A minibinder against N-acylneuraminate-9-phosphatase

The target was an N-acylneuraminate-9-phosphatase from the insect group Obtectomera, possibly a single domain of it. Its site was a largely hydrophobic groove between two beta strands, flanked by helices and charged loops.

Target sequence: MWHREDYLLGLITNGPSRAQWQKVDRLGLRKYFDCVLVSGDFPWEKPDQNIFLEACKILNVEPRMCIMVGDKLETDIKGGKEAELGGTVWIPFQKDMESSDLPDFTIDKVTELPEVLPNSPKLKRPAHTSGINC

Starting binder sequence: SEEELLRRVLEIEDDGDDSEALRELLRIIRLARAAEKLGLDASVIVQARGNREWRREYRERIRARRQ

The predicted pose of the binder on its target:
């Protein structure tokens, strides 16, 4: 197990088994993740909740303890929400993309991610339901 | 080459004062986003260890947003 103490990381990618594993290996990605799932190896692909749940099973963690980070609403965020992962963070590729209330958090830059992770020392108090939660 | 560009992204580090583990996480997330440009549709599941404060505070934020 290569990862450091604070996080377990899973990578999920849709695509044919051979093609996606070749890309993962060519890019040297295996060493950064505690698991890598290529949908071609499974009966499901994103956004089907089951591939997300399979990642959690392999990592030996409860889905409600996991955060999905992705850039595609229709696969990453939808699937993470349907799997009832503990949180979903959307980082759109373009700042002017249409907004959505599907993700639990939307951030513009990867450097903002610590602000929406629960172990951040700067994690804000839970949001109030002050008027707009409808 | 595409592989060389991604390797250089992996070698780039934030110069902030975040913990080493957090910098590693941000670097890995940047890698996954860069891999999308090369046709590797990638999403990342993150789980934090040692998570009592993590669970309660985060869940309260999620609950508030989902109400």
């Amino acid at each position: 197990m290569w990862h450091r103490e604070d996080y377990l990381l899973g990578l999920i990618t849709n695509g044919p088994s051979r093609a996606q594993w070749q890309k993962v290996d060519r890019l040297g990605l295996r060493k950064y993740f505690d698991c890598v799932l290529v949908s071609g190896d499974f009966p499901w692909e994103k956004p089907d909740q089951n591939i997300f749940l399979e990642a959690c099973k392999i990592l030996n963690v409860e889905p409600r303890m996991c955060i999905m980070v992705g850039d595609k609403l229709e696969t990453d965020i939808k699937g993470g929400k349907e799997a009832e992962l503990g949180g979903t963070v959307w980082i759109p590729f373009q700042k002017d993309m249409e907004s959505s209330d599907l993700p639990d958090f939307t951030i513009d830059k990867v450097t903002e991610l610590p602000e929406v992770l629960p172990n951040s020392p700067k994690l804000k108090r839970p949001a109030h339901t002050s008027g707009i939660n409808c | 080459s595409e592989e060389e560009l991604l390797r250089r992204v992996l070698e780039i580090e934030d110069d902030g004062d975040d913990s080493e583990a957090l910098r590693e996480l941000l670097r890995i997330i940047r890698l996954a986003r860069a891999a999308e440009k090369l046709g590797l549709d990638a999403s990342v599941i993150v789980q934090a260890r040692g998570n009592r404060e993590w669970r309660r505070e985060y869940r309260e934020r999620i609950r508030a947003r989902r109400q």

All structures and binding effects here are computational predictions, and none was measured in a laboratory. The 67-residue binder had three helices and one strand. That strand, residues 43 to 48, paired with the target's Leu8 to Ile12 on one side and Ile67 to Val69 on the other. Each variant was made from, and compared with, the best design so far, which I call the template.

With Leu6Tyr/Leu26Asn/Trp54Val, predicted binding was diminished. The variant had no reliable placement on the target. In the starting design, Leu6 had touched target Leu27, Leu26 had rested on target Val110, Leu113 and Pro114, and Trp54 had covered target Met65, Ile67, Pro118 and Asn119. Polar asparagine and small valine probably served those surfaces poorly, though their effects could not be separated.

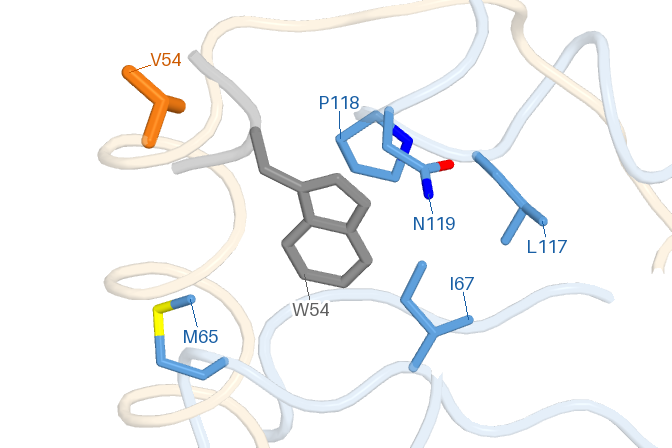
Trp54Val overlaid on the earlier pose near target Met65, Ile67 and Pro118, with the old side chain gray, the new one orange and target residues blue. Throughout, dashed lines are the polar contacts of just the one model drawn; some don't hold up in repeat predictions, and the text doesn't count them.

Following Gln47Tyr, the binder was predicted to bind more strongly. This strand position kept its backbone hydrogen bond to target Leu8 and its packing against target Val61, Met65 and Cys66, while the tyrosine added packing on Leu8 itself. An aromatic ring probably filled this greasy patch better than a polar amide. The variant became the template.

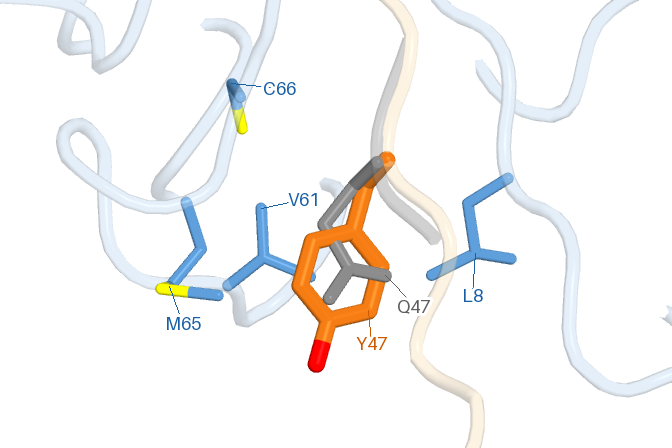
Gln47Tyr among target Leu8, Val61, Met65 and Cys66.

As I read the prediction, Leu6Gln/Arg49Lys/Ile62Leu made little difference to binding. Lys49, in the loop after the strand, preserved arginine's hydrogen bonds to the backbone of target Glu5 and Asp6. Leu62 stayed on target Phe105, trading the target's Gly86 and Gly87 for Val116. Gln6 let go of target Leu27, suggesting that this contact was dispensable. The template was unchanged.

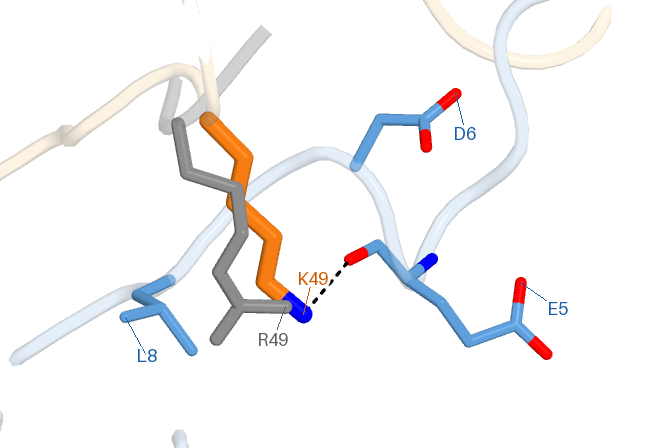
Arg49Lys beside target Glu5, Asp6 and Leu8.

Carrying Ile45Leu/Gly50Ser/Arg61Leu, the binder improved on the template in predicted binding. In mid-strand, Leu45 kept the backbone bond to target Gly10 and the packing on target Cys66, Met68 and Leu85, but shifted from the target's Ile12 and Phe52 toward Ala55. In the third helix, Leu61 exchanged a hydrogen bond to the backbone of target Leu117 for packing on target Phe105. Ser50 only grazed target Met65. A better hydrophobic fit at either leucine could explain the gain, and all three mutations were carried forward.

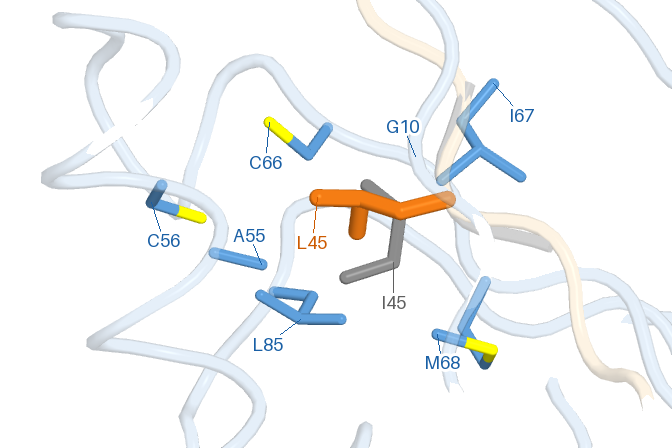
Ile45Leu near target Gly10, Ala55, Cys66, Met68 and Leu85.

Put simply, Arg55Gly left the modelled binder sticking about as tightly as before. The arginine, in the third helix, had lain against target Met65, whereas glycine made no lasting contact. That packing apparently contributed little, and the mutation was not kept.

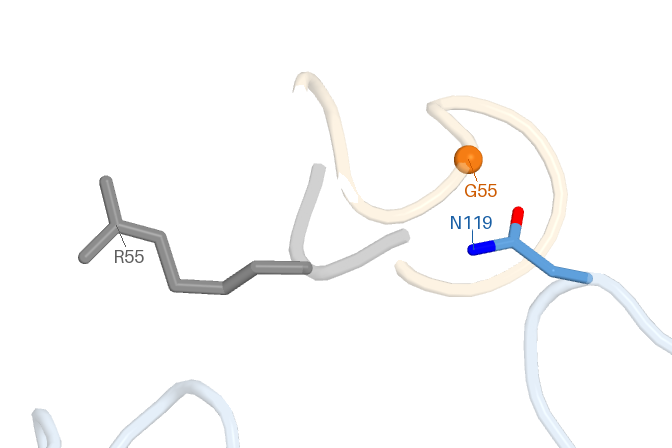
Arg55Gly near target Asn119, with the old binder overlaid on the new pose.

For Arg30Glu/Glu36Asp/Glu53Leu, the computed outcome against the template was essentially flat. Position 30 touched target Val110 with either charge. The shorter Asp36 retained the salt bridge to target Lys72 but still sat near the target's like-charged Asp71 and Asp76. Leu53 made new contacts with target Asp6 and Asn119, without net benefit. The template stayed.

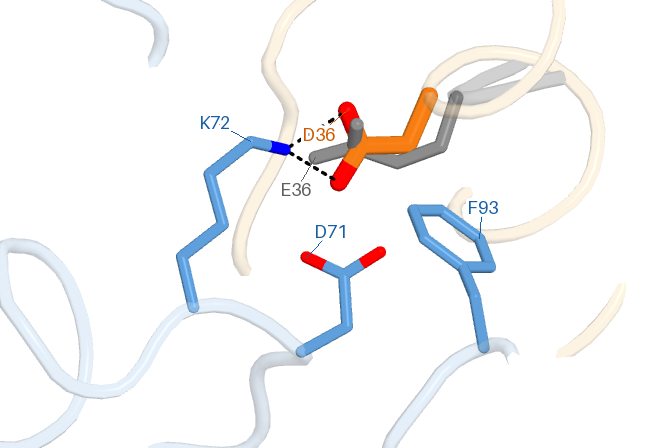
Glu36Asp beside target Asp71, Lys72 and Phe93.

With Glu20Gln/Leu26Tyr/Leu40Arg, predicted binding was greatly diminished. No dependable pose emerged, and the variant was dropped. Glu20 had made no stable contact, so I suspect the leucines. Tyrosine may have been too bulky for the target's Val110, Leu113 and Pro114 patch, while arginine put a positive charge where Leu40, in the loop before the strand, had nestled against target Lys23 and Val24.

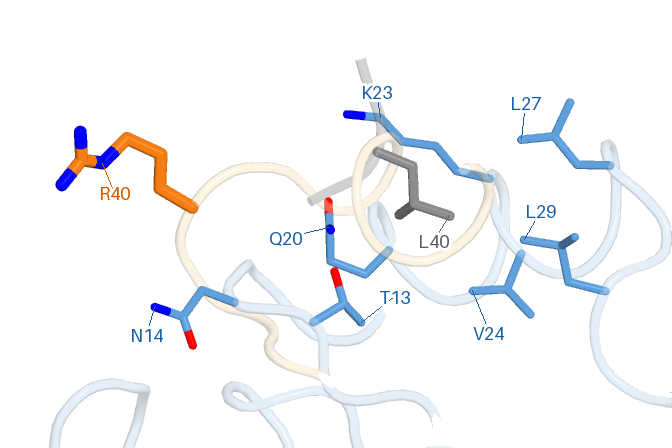
Leu40Arg overlaid on the earlier pose near target Gln20, Lys23, Val24 and Leu27.

Following Glu20Ile, the binder was expected to bind about as strongly as before. Neither side chain at this second-helix position engaged the target consistently, so the added hydrophobic surface presumably had nothing to bury against. The template was retained.

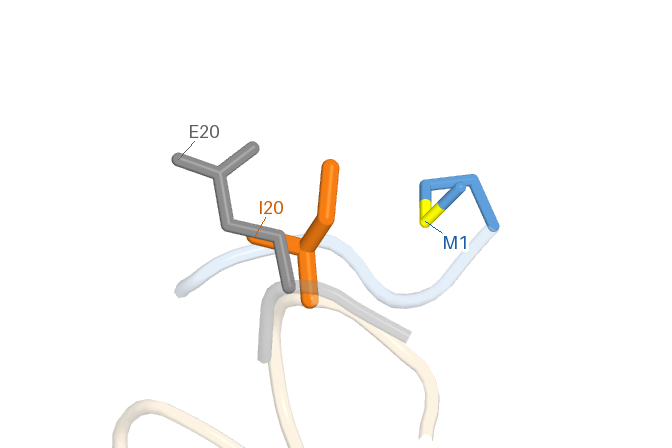
Glu20Ile with target Met1.

To my eye, Glu3Leu/Arg55Lys/Arg59Met was a predicted loss for binding. Position 3 was out of contact before and after, Lys55 stayed on target Met65, and Met59 newly reached target Gly86. Elsewhere, binder Leu61 came off target Phe105. These contacts offered no clear explanation, and the mutations were discarded.

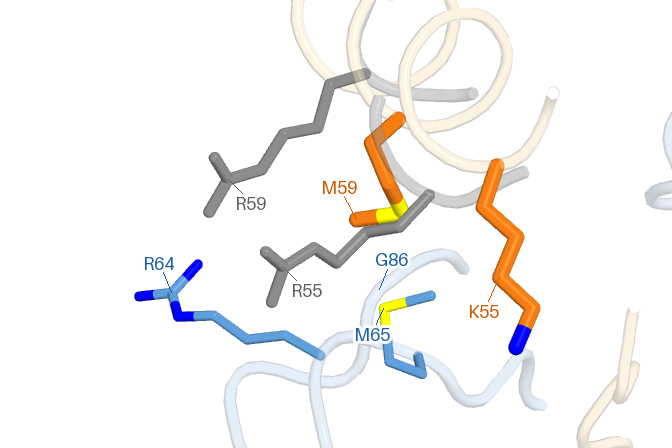
Arg55Lys and Arg59Met near target Arg64, Met65 and Gly86.

Carrying Leu6Asp/Leu10Arg/Glu24Tyr, the binder fell behind the template in predicted binding. The new charged residues in the first helix gave up target Leu27 and a glancing contact with target Tyr32, and binder Glu2 lost its salt bridge to target Arg26. Position 24 moved from the target's Arg4 to Tyr32. Since glutamine had been tolerated at position 6, losing that leucine alone seemed an insufficient explanation, but the two charges together may have unsettled the helix. The template stood.

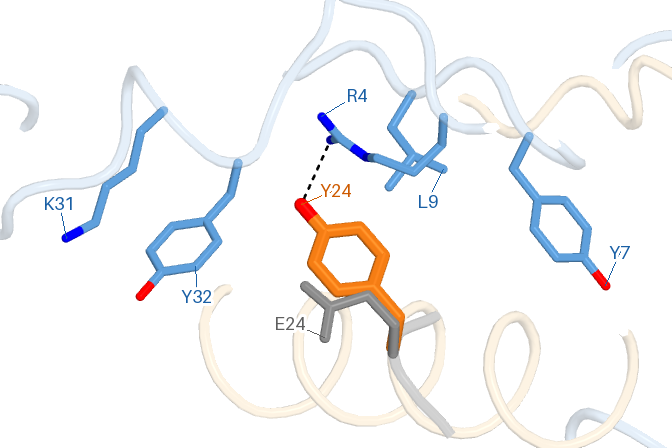
Glu24Tyr near target Arg4, Tyr7, Leu9 and Tyr32.

In short, Asp14Asn/Leu40Val/Tyr47Ile made the modelled binder stick less tightly. Position 14 remained clear of the target. Val40 exchanged target Val24 for target Leu27, and neighboring binder Gly39 lost its backbone bond to target Lys23. Ile47 kept all of tyrosine's partners and added target Leu59, so a longer contact list was no guarantee of a better result. Either the shorter loop residue or the missing ring could have been responsible, and the variant was set aside.

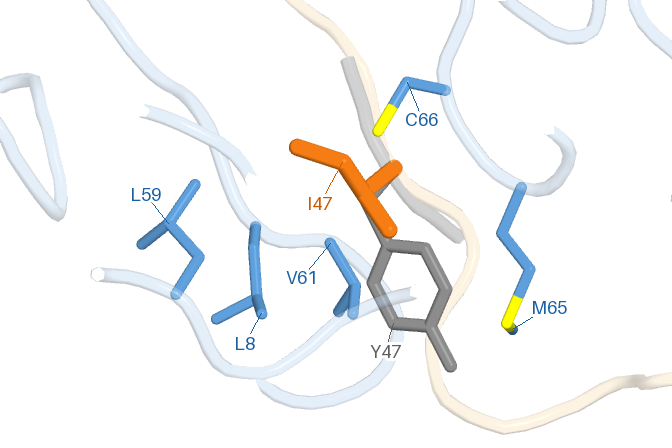
Tyr47Ile among target Leu8, Leu59, Val61, Met65 and Cys66.

For Glu24Arg/Ile28Ala/Arg49His, the computed outcome was positive for binding. In the second helix, Arg24 left target Arg4, packed on target Leu9 and formed a salt bridge with target Asp34. The smaller Ala28 gave up the target's Leu9 and Tyr32 but kept Phe33, perhaps making room for the arginine. His49 traded target Glu5 and Asp6 for a backbone bond to target Asn119. Binder Asp18 also gained a salt bridge to target Lys122, and binder Ser19 a hydrogen bond to target Glu5. Better charge pairing plausibly helped, though no mutation was tested alone. This became the template.

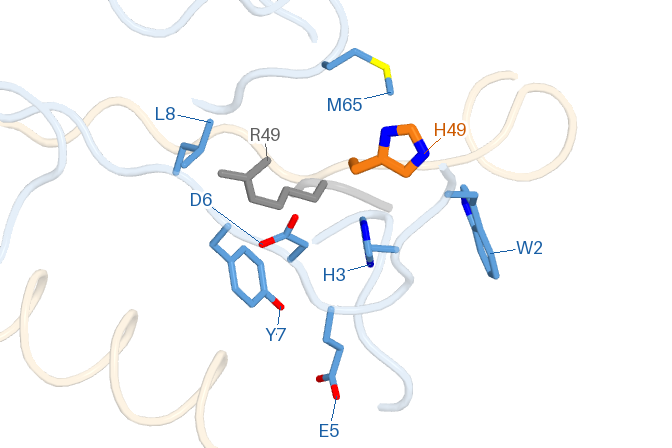
Arg49His near target Glu5, Asp6, Tyr7 and Met65.

With Ile29Val/Trp54Phe/Tyr58Phe, predicted binding was diminished. Each mutation trimmed a side chain. Val29 kept target Val110 but no longer reached target Val69 or Leu113, and Phe54 moved from the target's Trp2 to Pro118. Without its hydroxyl, position 58 lost the hydrogen bond to the backbone of target Val116, along with packing on target Phe105 and Leu123. Any of these losses could have mattered, and the template was kept.

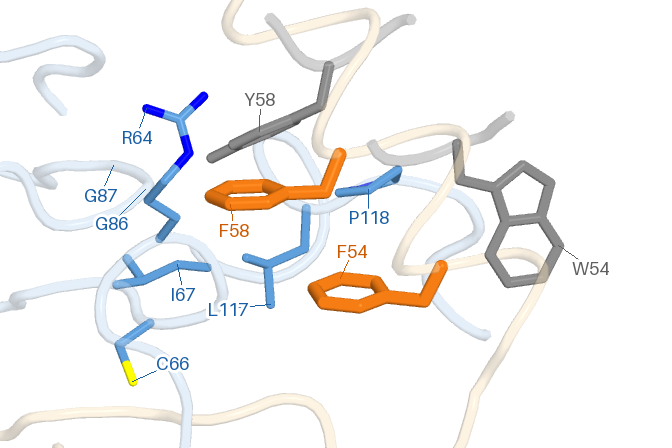
Tyr58Phe and Trp54Phe near target Ile67, Gly86 and Pro118.

Following Leu22Phe/Arg52Gly/Tyr58Phe, the binder was predicted to bind more weakly. Phe22 held target Pro114 and added target Tyr7. Position 52 had no regular partner either way, although glycine may have loosened the third helix. Phe58 again lacked the bond to target Val116 and lay toward target Gly86 and Gly87. This recurrence suggested, without proving, that the hydroxyl anchored the ring. None of the three was kept.

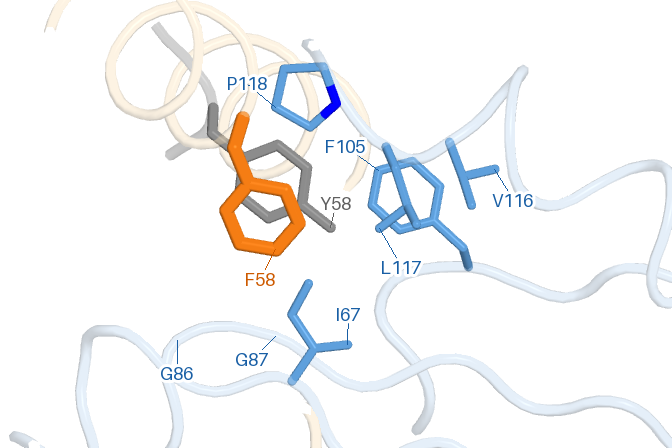
Tyr58Phe among target Ile67, Gly86, Gly87, Phe105 and Val116.

The way I see it, Ile29Phe/Leu45Met/Ala48Glu was a loss for modelled binding. Phe29 touched the same target residues as isoleucine, but nearby binder Leu26 lost target Leu113, possibly through crowding. Met45 added target Ala55 and Met68. Glu48 hydrogen-bonded to target Tyr7 and Asn119, but gave up alanine's packing on target Pro118 and its backbone pairing with target Met65. The larger side chains may have overfilled the site, and the template remained.

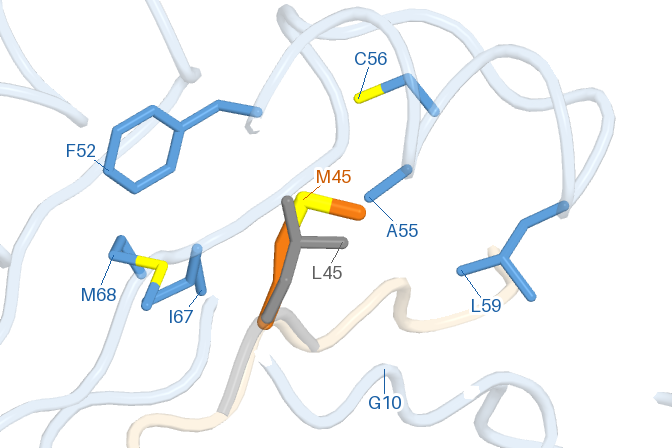
Leu45Met near target Gly10, Ala55, Cys56 and Met68.

Carrying Ser43Met/Asn51Asp/Leu61Phe, the binder was impaired in predicted binding. At the start of the strand, Ser43 had hydrogen-bonded to target Lys46, Asp76 and the backbone of Ile12. Methionine kept only the main-chain pairing, packing instead on neighbors including target Phe52, Met68 and Val69. Phe61 traded the target's Leu123 and Pro126 for Phe105, and position 51 remained marginal. Leaving the target's charged groups without their serine partner was a plausible cost. The variant was not adopted.

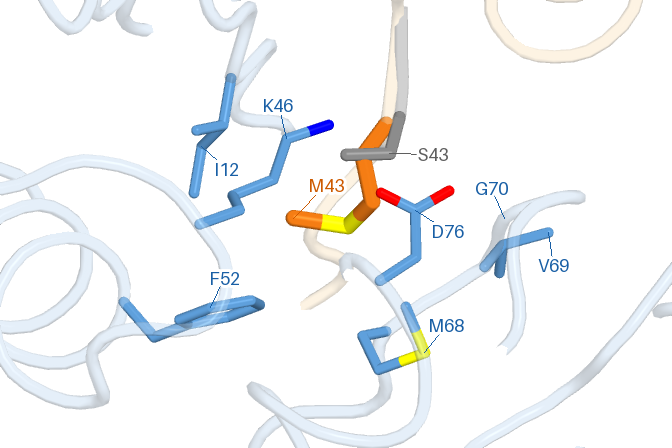
Ser43Met among target Ile12, Lys46, Phe52, Met68 and Asp76.

The best design overall therefore carried Glu24Arg/Ile28Ala/Ile45Leu/Gln47Tyr/Arg49His/Gly50Ser/Arg61Leu. It was predicted to bind far better than the starting binder, with a confidently modelled interface.

Final binder sequence: SEEELLRRVLEIEDDGDDSEALRRLLRAIRLARAAEKLGLDASVLVYAHSNREWRREYRELIRARRQ

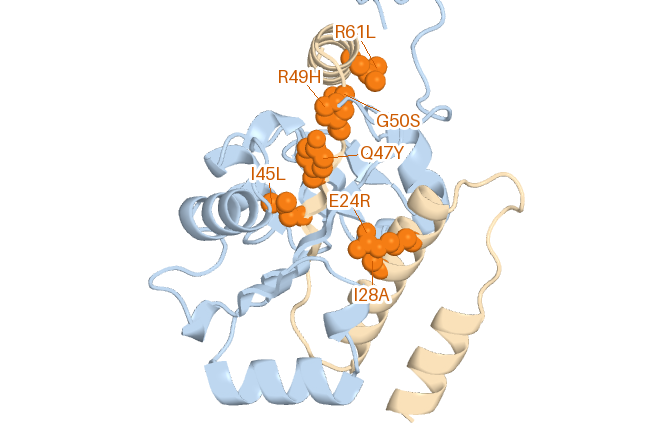
The whole final complex, with the target pale blue, the binder pale orange and side chains that differ from the start as orange spheres.

For this target, the predictions favored a binder strand paired along both edges, with small polar Ser43 facing target Lys46 and Asp76, Leu45 against target Cys66 and Leu85, compact Ala48, and Tyr47 over target Leu8, Val61 and Met65. Only that tyrosine's benefit was shown in isolation. Around the strand, they favored medium aliphatic side chains at binder positions 26 and 29 for target Val110 and Leu113, and Leu40 against target Lys23 and Val24. The preferred design also paired Arg24 with target Asp34 beside a small Ala28, bonded the Tyr58 hydroxyl to the backbone of target Val116, and placed hydrophobic Leu61 nearby.

Binder positions 20 and 55 each tolerated a drastic substitution. The predictions argued against polar or bulky replacements for Leu26, a charged or shorter residue at 40, added bulk at 43 or 48, charges at 6 and 10, and removal of the Tyr58 hydroxyl, although each of these warnings came from mutations made in combination.